A nanobody against a Desulfosarcina metallophosphoesterase

The target, a Desulfosarcina metallophosphoesterase or possibly one domain of it: MLIYAVADLHGRFQRMQRVRREVAIHRPDVLVLAGDISTPWQPAAMLDTLNCLNLPVLLVRGNSDRRDLVPRLRPFARLRSVHLRRARFNGLEIVGIDGTLPLPFHSRLGFRETELVARVSGMLRPHSVLVVHPPPYGIRDRVLGRFHAGSRAVRRLVNRCSPALVVCGHIHEQAGVETIGPTTVVNCAMGRSGGGALIRYDGQSTPACTMLPPDR

The starting nanobody, numbered sequentially rather than by an antibody scheme: QVQLQESGGGLVQAGGSLRLSCAKSGRNYILVSMGWFRQAPGKEREFVAAISLRSGSTNYADSVKGRFTILRDKGMNTAYLQMNSLEPEDTAVYYCAAQIFDISDDNRYDFWGQGTQVTVSS

Co-folded model of the target and the binder:
Amino acid sequence: MLIYAVADLHGRFQRMQRVRREVAIHRPDVLVLAGDISTPWQPAAMLDTLNCLNLPVLLVRGNSDRRDLVPRLRPFARLRSVHLRRARFNGLEIVGIDGTLPLPFHSRLGFRETELVARVSGMLRPHSVLVVHPPPYGIRDRVLGRFHAGSRAVRRLVNRCSPALVVCGHIHEQAGVETIGPTTVVNCAMGRSGGGALIRYDGQSTPACTMLPPDR
Amino acid sequence: QVQLQESGGGLVQAGGSLRLSCAKSGRNYILVSMGWFRQAPGKEREFVAAISLRSGSTNYADSVKGRFTILRDKGMNTAYLQMNSLEPEDTAVYYCAAQIFDISDDNRYDFWGQGTQVTVSS
Repeated sequence: MLIYAVADLHGRFQRMQRVRREVAIHRPDVLVLAGDISTPWQPAAMLDTLNCLNLPVLLVRGNSDRRDLVPRLRPFARLRSVHLRRARFNGLEIVGIDGTLPLPFHSRLGFRETELVARVSGMLRPHSVLVVHPPPYGIRDRVLGRFHAGSRAVRRLVNRCSPALVVCGHIHEQAGVETIGPTTVVNCAMGRSGGGALIRYDGQSTPACTMLPPDR
Repeated sequence: QVQLQESGGGLVQAGGSLRLSCAKSGRNYILVSMGWFRQAPGKEREFVAAISLRSGSTNYADSVKGRFTILRDKGMNTAYLQMNSLEPEDTAVYYCAAQIFDISDDNRYDFWGQGTQVTVSS
């Protein structure tokens, strides 16, 4: 199965056009959005454009997305939230967590992270795909060349559950792939850092990831 | 992506029977379920029947229980709706639908056929 994974569209026309091109070229089975999809004030235009790609889209919210984004998905048949849900799709098991704290320097999932980690730990299996907005603390999360800005809650999930694949974004300069034990972590942030990631994963073998280069 | 094609519709007298077929083609997603819906003129689309493609479990609208049977083939590419004891109130366009996401609290169908007309005359 071919996953096209992106994050940090931020409602930007040029990034959406990049997504359209890559979908047309690669014909992925599913588009995964790891947060920061639209503008806070007018999400409908971006959502409609994504729906018109005519492939399944799975998403989580980022810190810049509206809290009411999920109810706004209802008119769009192709768009599904995976937040705190165990989603099965084409042999994959997918769990997502919205990044809901509006703090620019904090990579927190929410207010009650201990409860959140416990709940999501019960949903994750070794073959699972975890979709989050911030990277795990210590993995694809460096800022200013030297500081780690990732989520400690996401890192705890990785350490406890060893999911096969983590799809994240948020930290643009850290777009890339890194492994920790059996877990492949993909930071698929878009923009000047690149065009996201193409991920081949069948739910059993090691995910194979190709990072799409920056626009020319 | 996925294409659903209905067949087997037509005109039948009350008390008669029809068998609808729905063939899936296009991109080969693993389906969760297939279902039948209908829409009579001036009414909203309503659920008729569904079958889980994993377990074979079936579910029916109350208005069709005991008269309609949903079936699947072993290849999981075709669903059937056997409609017996048809009544004029069963007159509608019948739509096939397929579900590819198994997500708790989000039981929407992802692909729809174009529909086939069923007309039951008195």

The site combines a hydrophobic patch (target P56, L58 and F89) with arginines including R78, R80, R85 and R88, flanked by D29 and N90. The binder's CDR1 loop meets D29 and N90, while its CDR3 covers the patch and sets aspartates against R80 and R88.

Nothing here is measured in a lab: structures and outcomes alike are computed. Each variant is built on, and compared with, the best design so far, called the template.

1. With N28->Y and I30->V, predicted affinity goes down. Both CDR1 positions keep their relationship with target N90, 28 grazing it and 30 holding it through packing and a backbone hydrogen bond. Farther away, binder D110 loses its hydrogen bond to target R78. The local contacts do not explain the decline.

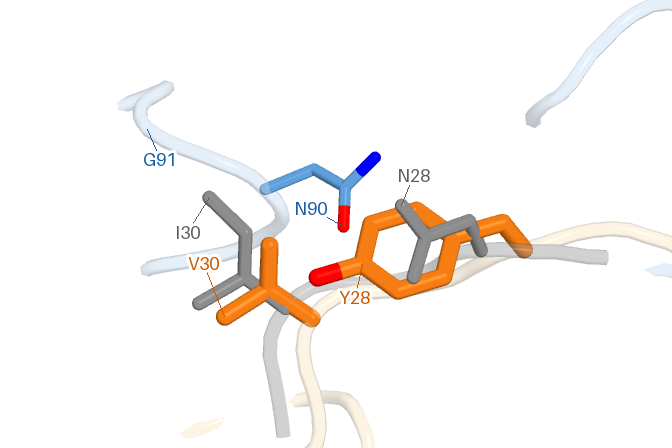
N28->Y and I30->V beside target N90 and G91, with old side chains gray, new ones orange and target residues blue. Each close-up shows one of several predicted models, with close polar atoms joined by dashes; a bond that most other predictions lack is treated as absent in the text.

2. The predicted consequence of R27->N and R108->W is greatly weakened binding. The variant cannot be placed reliably. In the template, binder R27 forms a salt bridge with target D29, and binder R108 hydrogen-bonds to target L79 and R80. Asparagine lacks the charge for that bridge and tryptophan is bulky and rigid, so either could contribute.

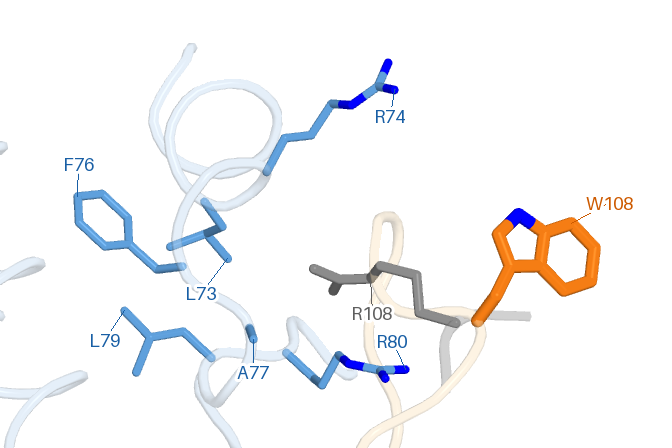
R108->W laid onto the template's pose, near target A77, L79 and R80.

3. With R27->L and I100->K applied, binding is expected to be reduced. The binder adopts a different pose, in which neither new residue holds a lasting contact. Leucine cannot pair with target D29, and lysine puts a charge where isoleucine lay against target P56 and F89. Both plausibly mismatch their surroundings.

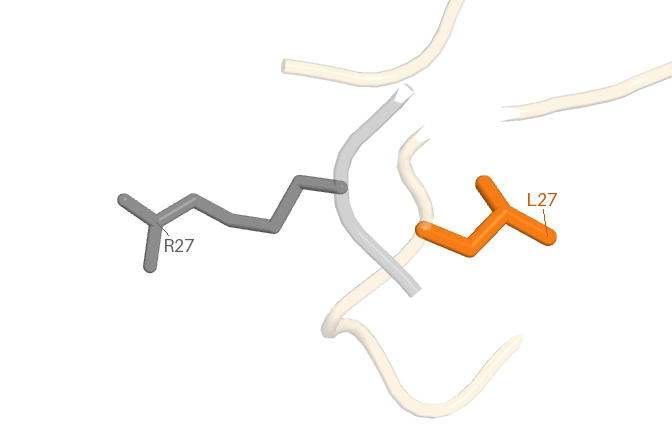
R27->L with the template laid onto the variant's pose, and no target residue near enough to draw.

4. For binding, N28->H with D106->Y is predicted to be detrimental. Binder H28 only brushes target N90, as asparagine did. Y106 retains the packing and backbone hydrogen bond with target R80, but gives up the salt bridge and finds no new partner. That uncompensated loss may matter, though neither substitution is tested alone.

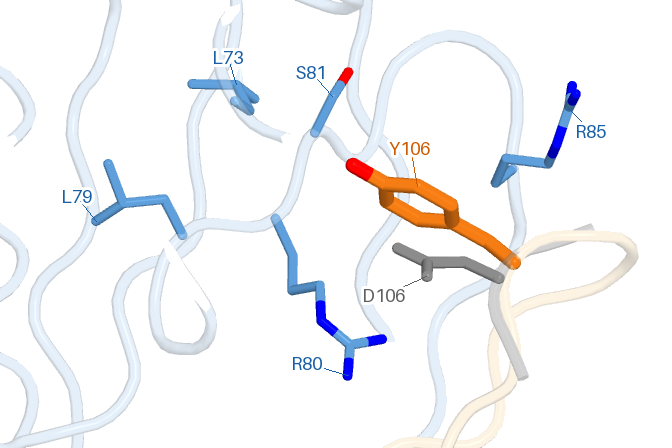
D106->Y among target L73, R80, S81 and R85.

5. I103->R with D105->N is a large predicted regression from the template. Binder I103 lay against target R80, R85 and A87, whereas the arginine sits near target R88, where repulsion is likely. Position 105 loses its faint touch on target R85. Despite some new contacts elsewhere, binder Y29 and I100 both leave target F89.

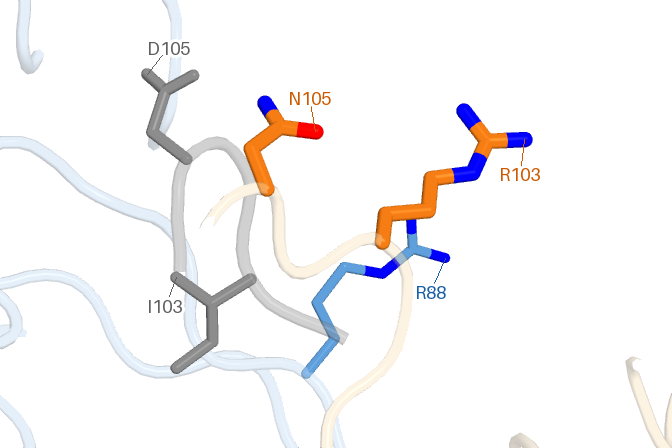
I103->R and D105->N near target R88, with the template laid onto the variant's pose.

6. With Y29->R, I100->M and F101->M, predicted affinity falls steeply. No dependable complex emerges. All three original side chains cover target P56 and F89, so a charged residue and two flexible ones probably cannot reproduce their combined fit.

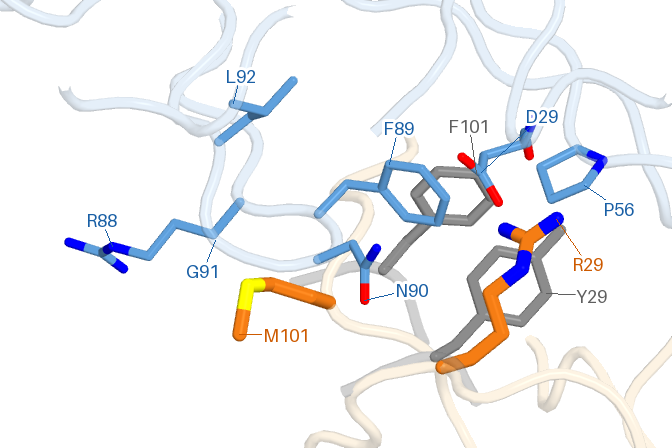
Y29->R and F101->M laid onto the template's pose, near target D29, P56 and F89.

7. The modelled consequence of I103->V and D105->N is weaker binding. Valine, one carbon shorter, still meets target R85 and A87 but no longer R80, while N105 skims target R85. Binder D106 and D110 also lose a contact apiece. Since variant 5 shares D105->N and fares worse still, position 103 appears to tolerate a small hydrophobic residue better than a positive one.

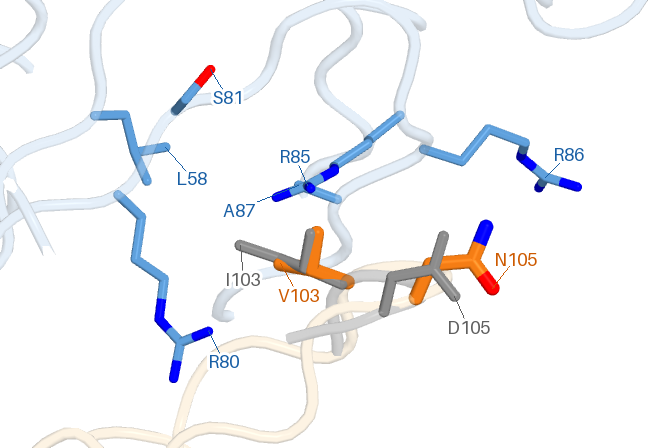
I103->V and D105->N beside target R80, R85 and A87.

8. With F101->L and R108->W applied, expected binding is sharply reduced. The pose shifts. Leucine keeps target L58, R80 and F89 but loses P56. Tryptophan settles against target R74, A77 and R80, bonding to the A77 backbone in place of L79 and R80. Binder D110 loses its salt bridge to target R80, suggesting that the new fit unsettles the loop.

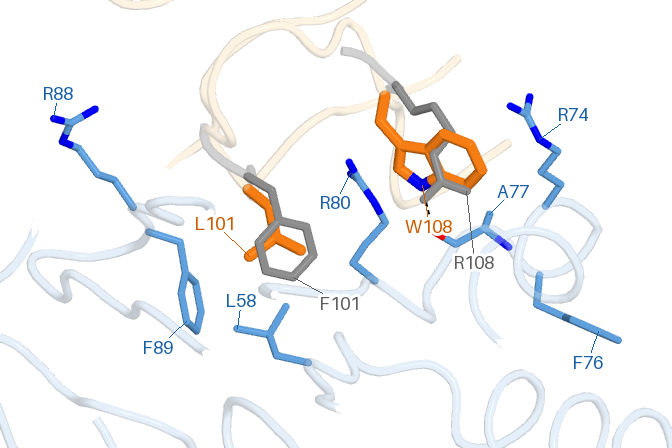
F101->L and R108->W with target L58, R74, A77, R80 and F89.

9. For binding, Y29->I, I30->S and R108->K together are predicted to be highly detrimental. Binder I29 touches only target N90, abandoning the tyrosine's contacts with D29, P56 and F89. Binder S30 keeps the backbone bond to N90 but not the packing. K108 actually gains backbone partners in target L73 and F76, so the thinner CDR1 contact is the likelier cause.

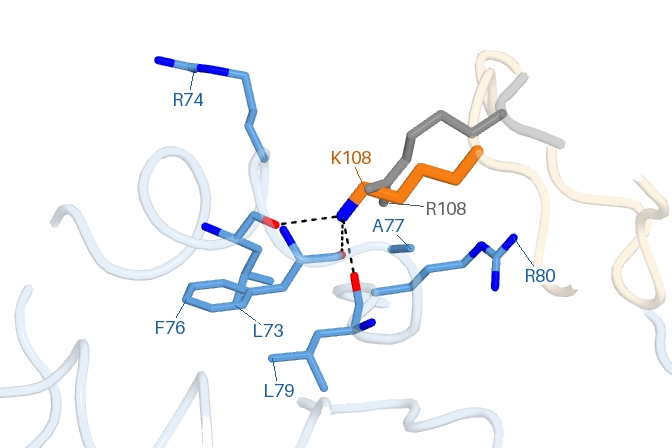
R108->K among target L73, F76, A77, L79 and R80.

10. Y29->G with F101->Y marks a major computed regression from the template. Its placement is too uncertain to read contacts from. Glycine removes the ring that lay against target D29, P56 and F89 and loosens the backbone, while tyrosine adds a hydroxyl at the hydrophobic patch.

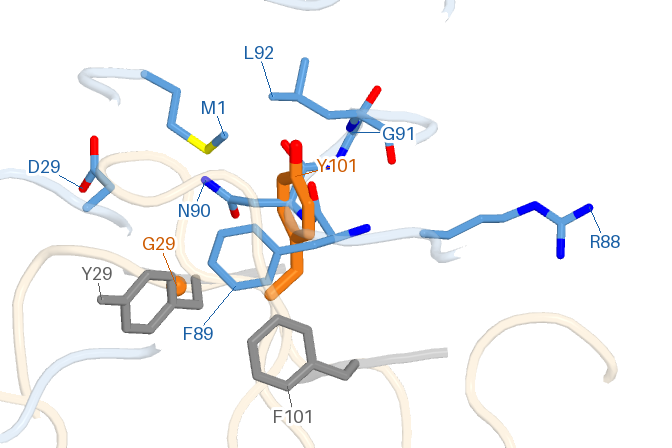
Y29->G and F101->Y laid onto the template's pose, near target D29, F89 and N90.

11. With I30->L, F101->Y and S104->A, predicted affinity drops. Binder L30 holds target N90 as before, and A104 remains peripheral. Y101 keeps the phenylalanine's contacts and adds a hydrogen bond to the target V57 backbone, though binder D106 stops packing against target R80. The cause is unclear, but this milder result points to Y29->G as the main problem in variant 10.

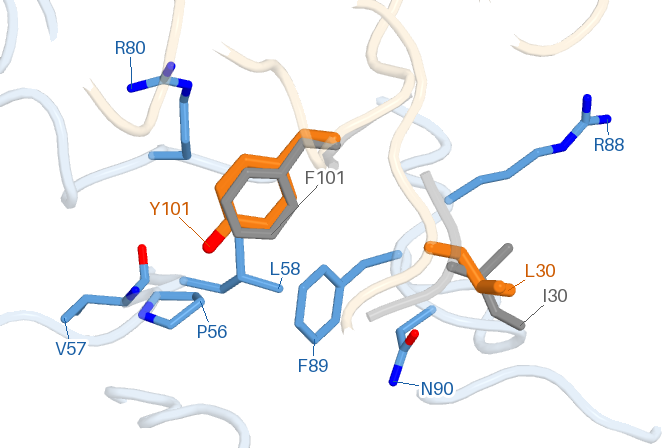
I30->L and F101->Y with target P56, V57, F89 and N90.

12. The predicted consequence of I100->W, F101->I and D106->H is strengthened binding. Binder W100 keeps target P56 and F89, extends to M1 and D29, and hydrogen-bonds to N90. The smaller I101 retains P56 and F89 but leaves L58. Binder Y29 moves off the patch toward target M1, and binder N28 gains a backbone bond to N90. H106 makes only glancing contact, so its former salt bridge with target R80 is dispensable here. The broad tryptophan ring plausibly drives the gain, though it is not isolated. All three substitutions enter the template.

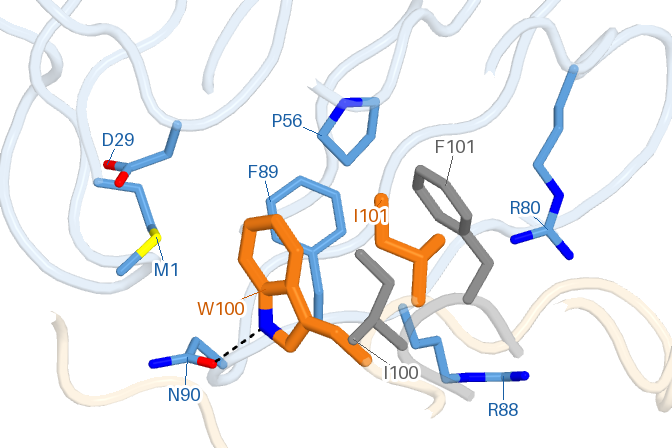
I100->W and F101->I with target M1, D29, P56, F89 and N90.

13. With Q99->I, D102->P and D110->N applied, binding is expected to be greatly reduced. No trustworthy pose results. Binder Q99 has no stable contact to lose, but D102 pairs backbone to backbone with target R88, which proline, lacking an amide hydrogen, could disrupt. N110 also removes the charge that pairs with target R80.

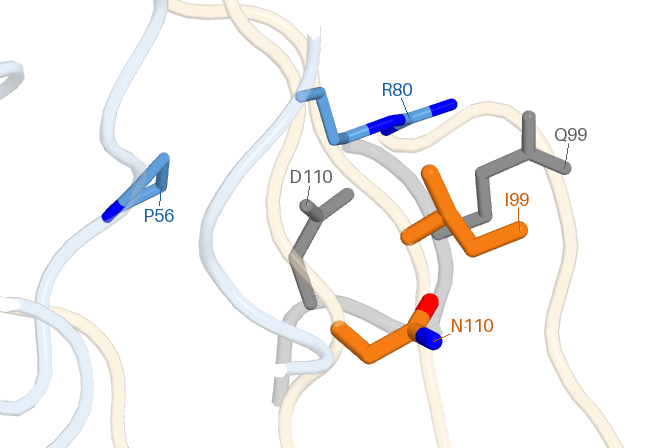
Q99->I and D110->N laid onto the template's pose, near target P56 and R80.

14. For binding, S104->T with H106->W is predicted to be beneficial. Both positions previously only skirted the target. T104 now forms a backbone-to-backbone hydrogen bond with target R86, perhaps because threonine favors an extended chain. W106 nestles among target V70, L73, R74, R80, S81 and R85 and bonds to R80 through its backbone. A large ring suits these hydrophobic residues and long arginine stems. Binder R108 also gains a bond to the target R74 backbone. Both substitutions join the template.

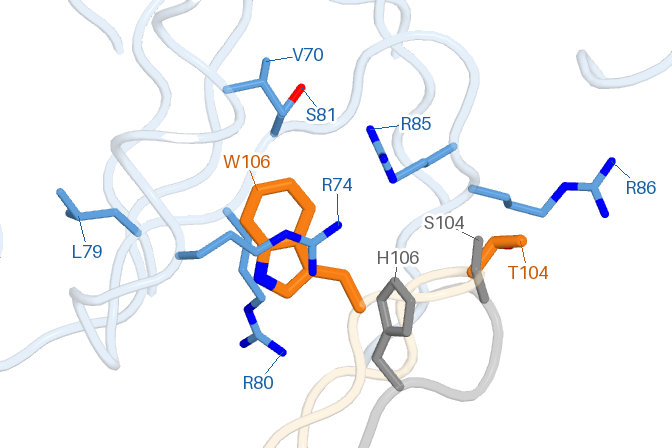
S104->T and H106->W with target V70, R74, R80, R85 and R86.

15. I101->V, I103->L and D110->Y amount to a severe predicted regression from the template. The complex cannot be modelled with confidence. All three original residues contact target R80, the isoleucines by packing and the aspartate by a salt bridge. Shortening one, reshaping another and neutralizing the third may dismantle that arrangement.

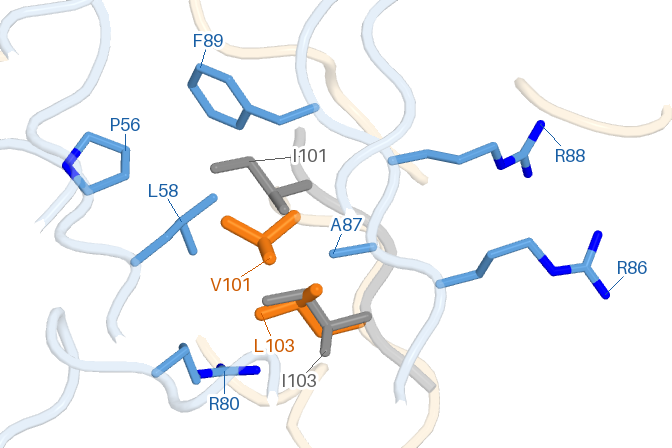
I101->V and I103->L laid onto the template's pose, near target P56, R80, A87 and F89.

The best design overall is variant 14, which carries I100->W, F101->I, S104->T and D106->W relative to the start and has a confidently predicted interface: QVQLQESGGGLVQAGGSLRLSCAKSGRNYILVSMGWFRQAPGKEREFVAAISLRSGSTNYADSVKGRFTILRDKGMNTAYLQMNSLEPEDTAVYYCAAQWIDITDWNRYDFWGQGTQVTVSS

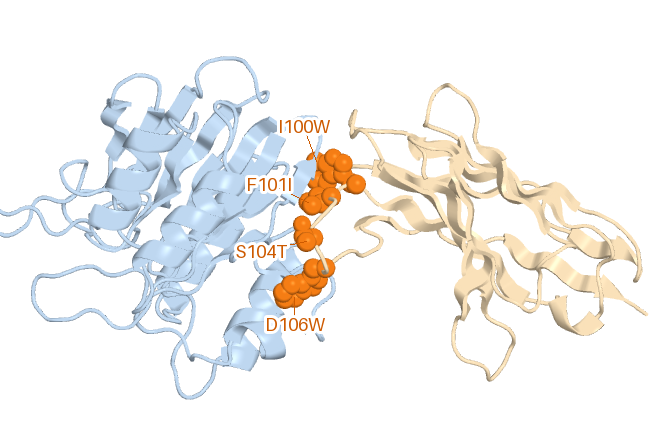
The final complex, with the target pale blue, the binder pale orange and side chains that differ from the start as orange spheres.

Because substitutions always come in groups, preferences at single positions remain inferences. The predictions favor broad hydrophobic coverage of two target surfaces: binder W100 and I101 over P56 and F89, and binder W106 beside V70 and L73. Between them, they favor isoleucine at 103 and backbone pairing of binder D102 and T104 with target R88 and R86. Charge appears useful in specific places, with binder R27 facing target D29 and binder D110 facing target R80. Tyrosine at binder 29, isoleucine at 30 and arginine at 108 are worth keeping.

The predictions disfavor variants that put positive charge at binder 100 or 103, proline at 102 or tryptophan at 108, or that remove the ring at 29. Although this site is rich in arginine, it seems to reward well-fitted side chains and backbone hydrogen bonds as well as opposite charge.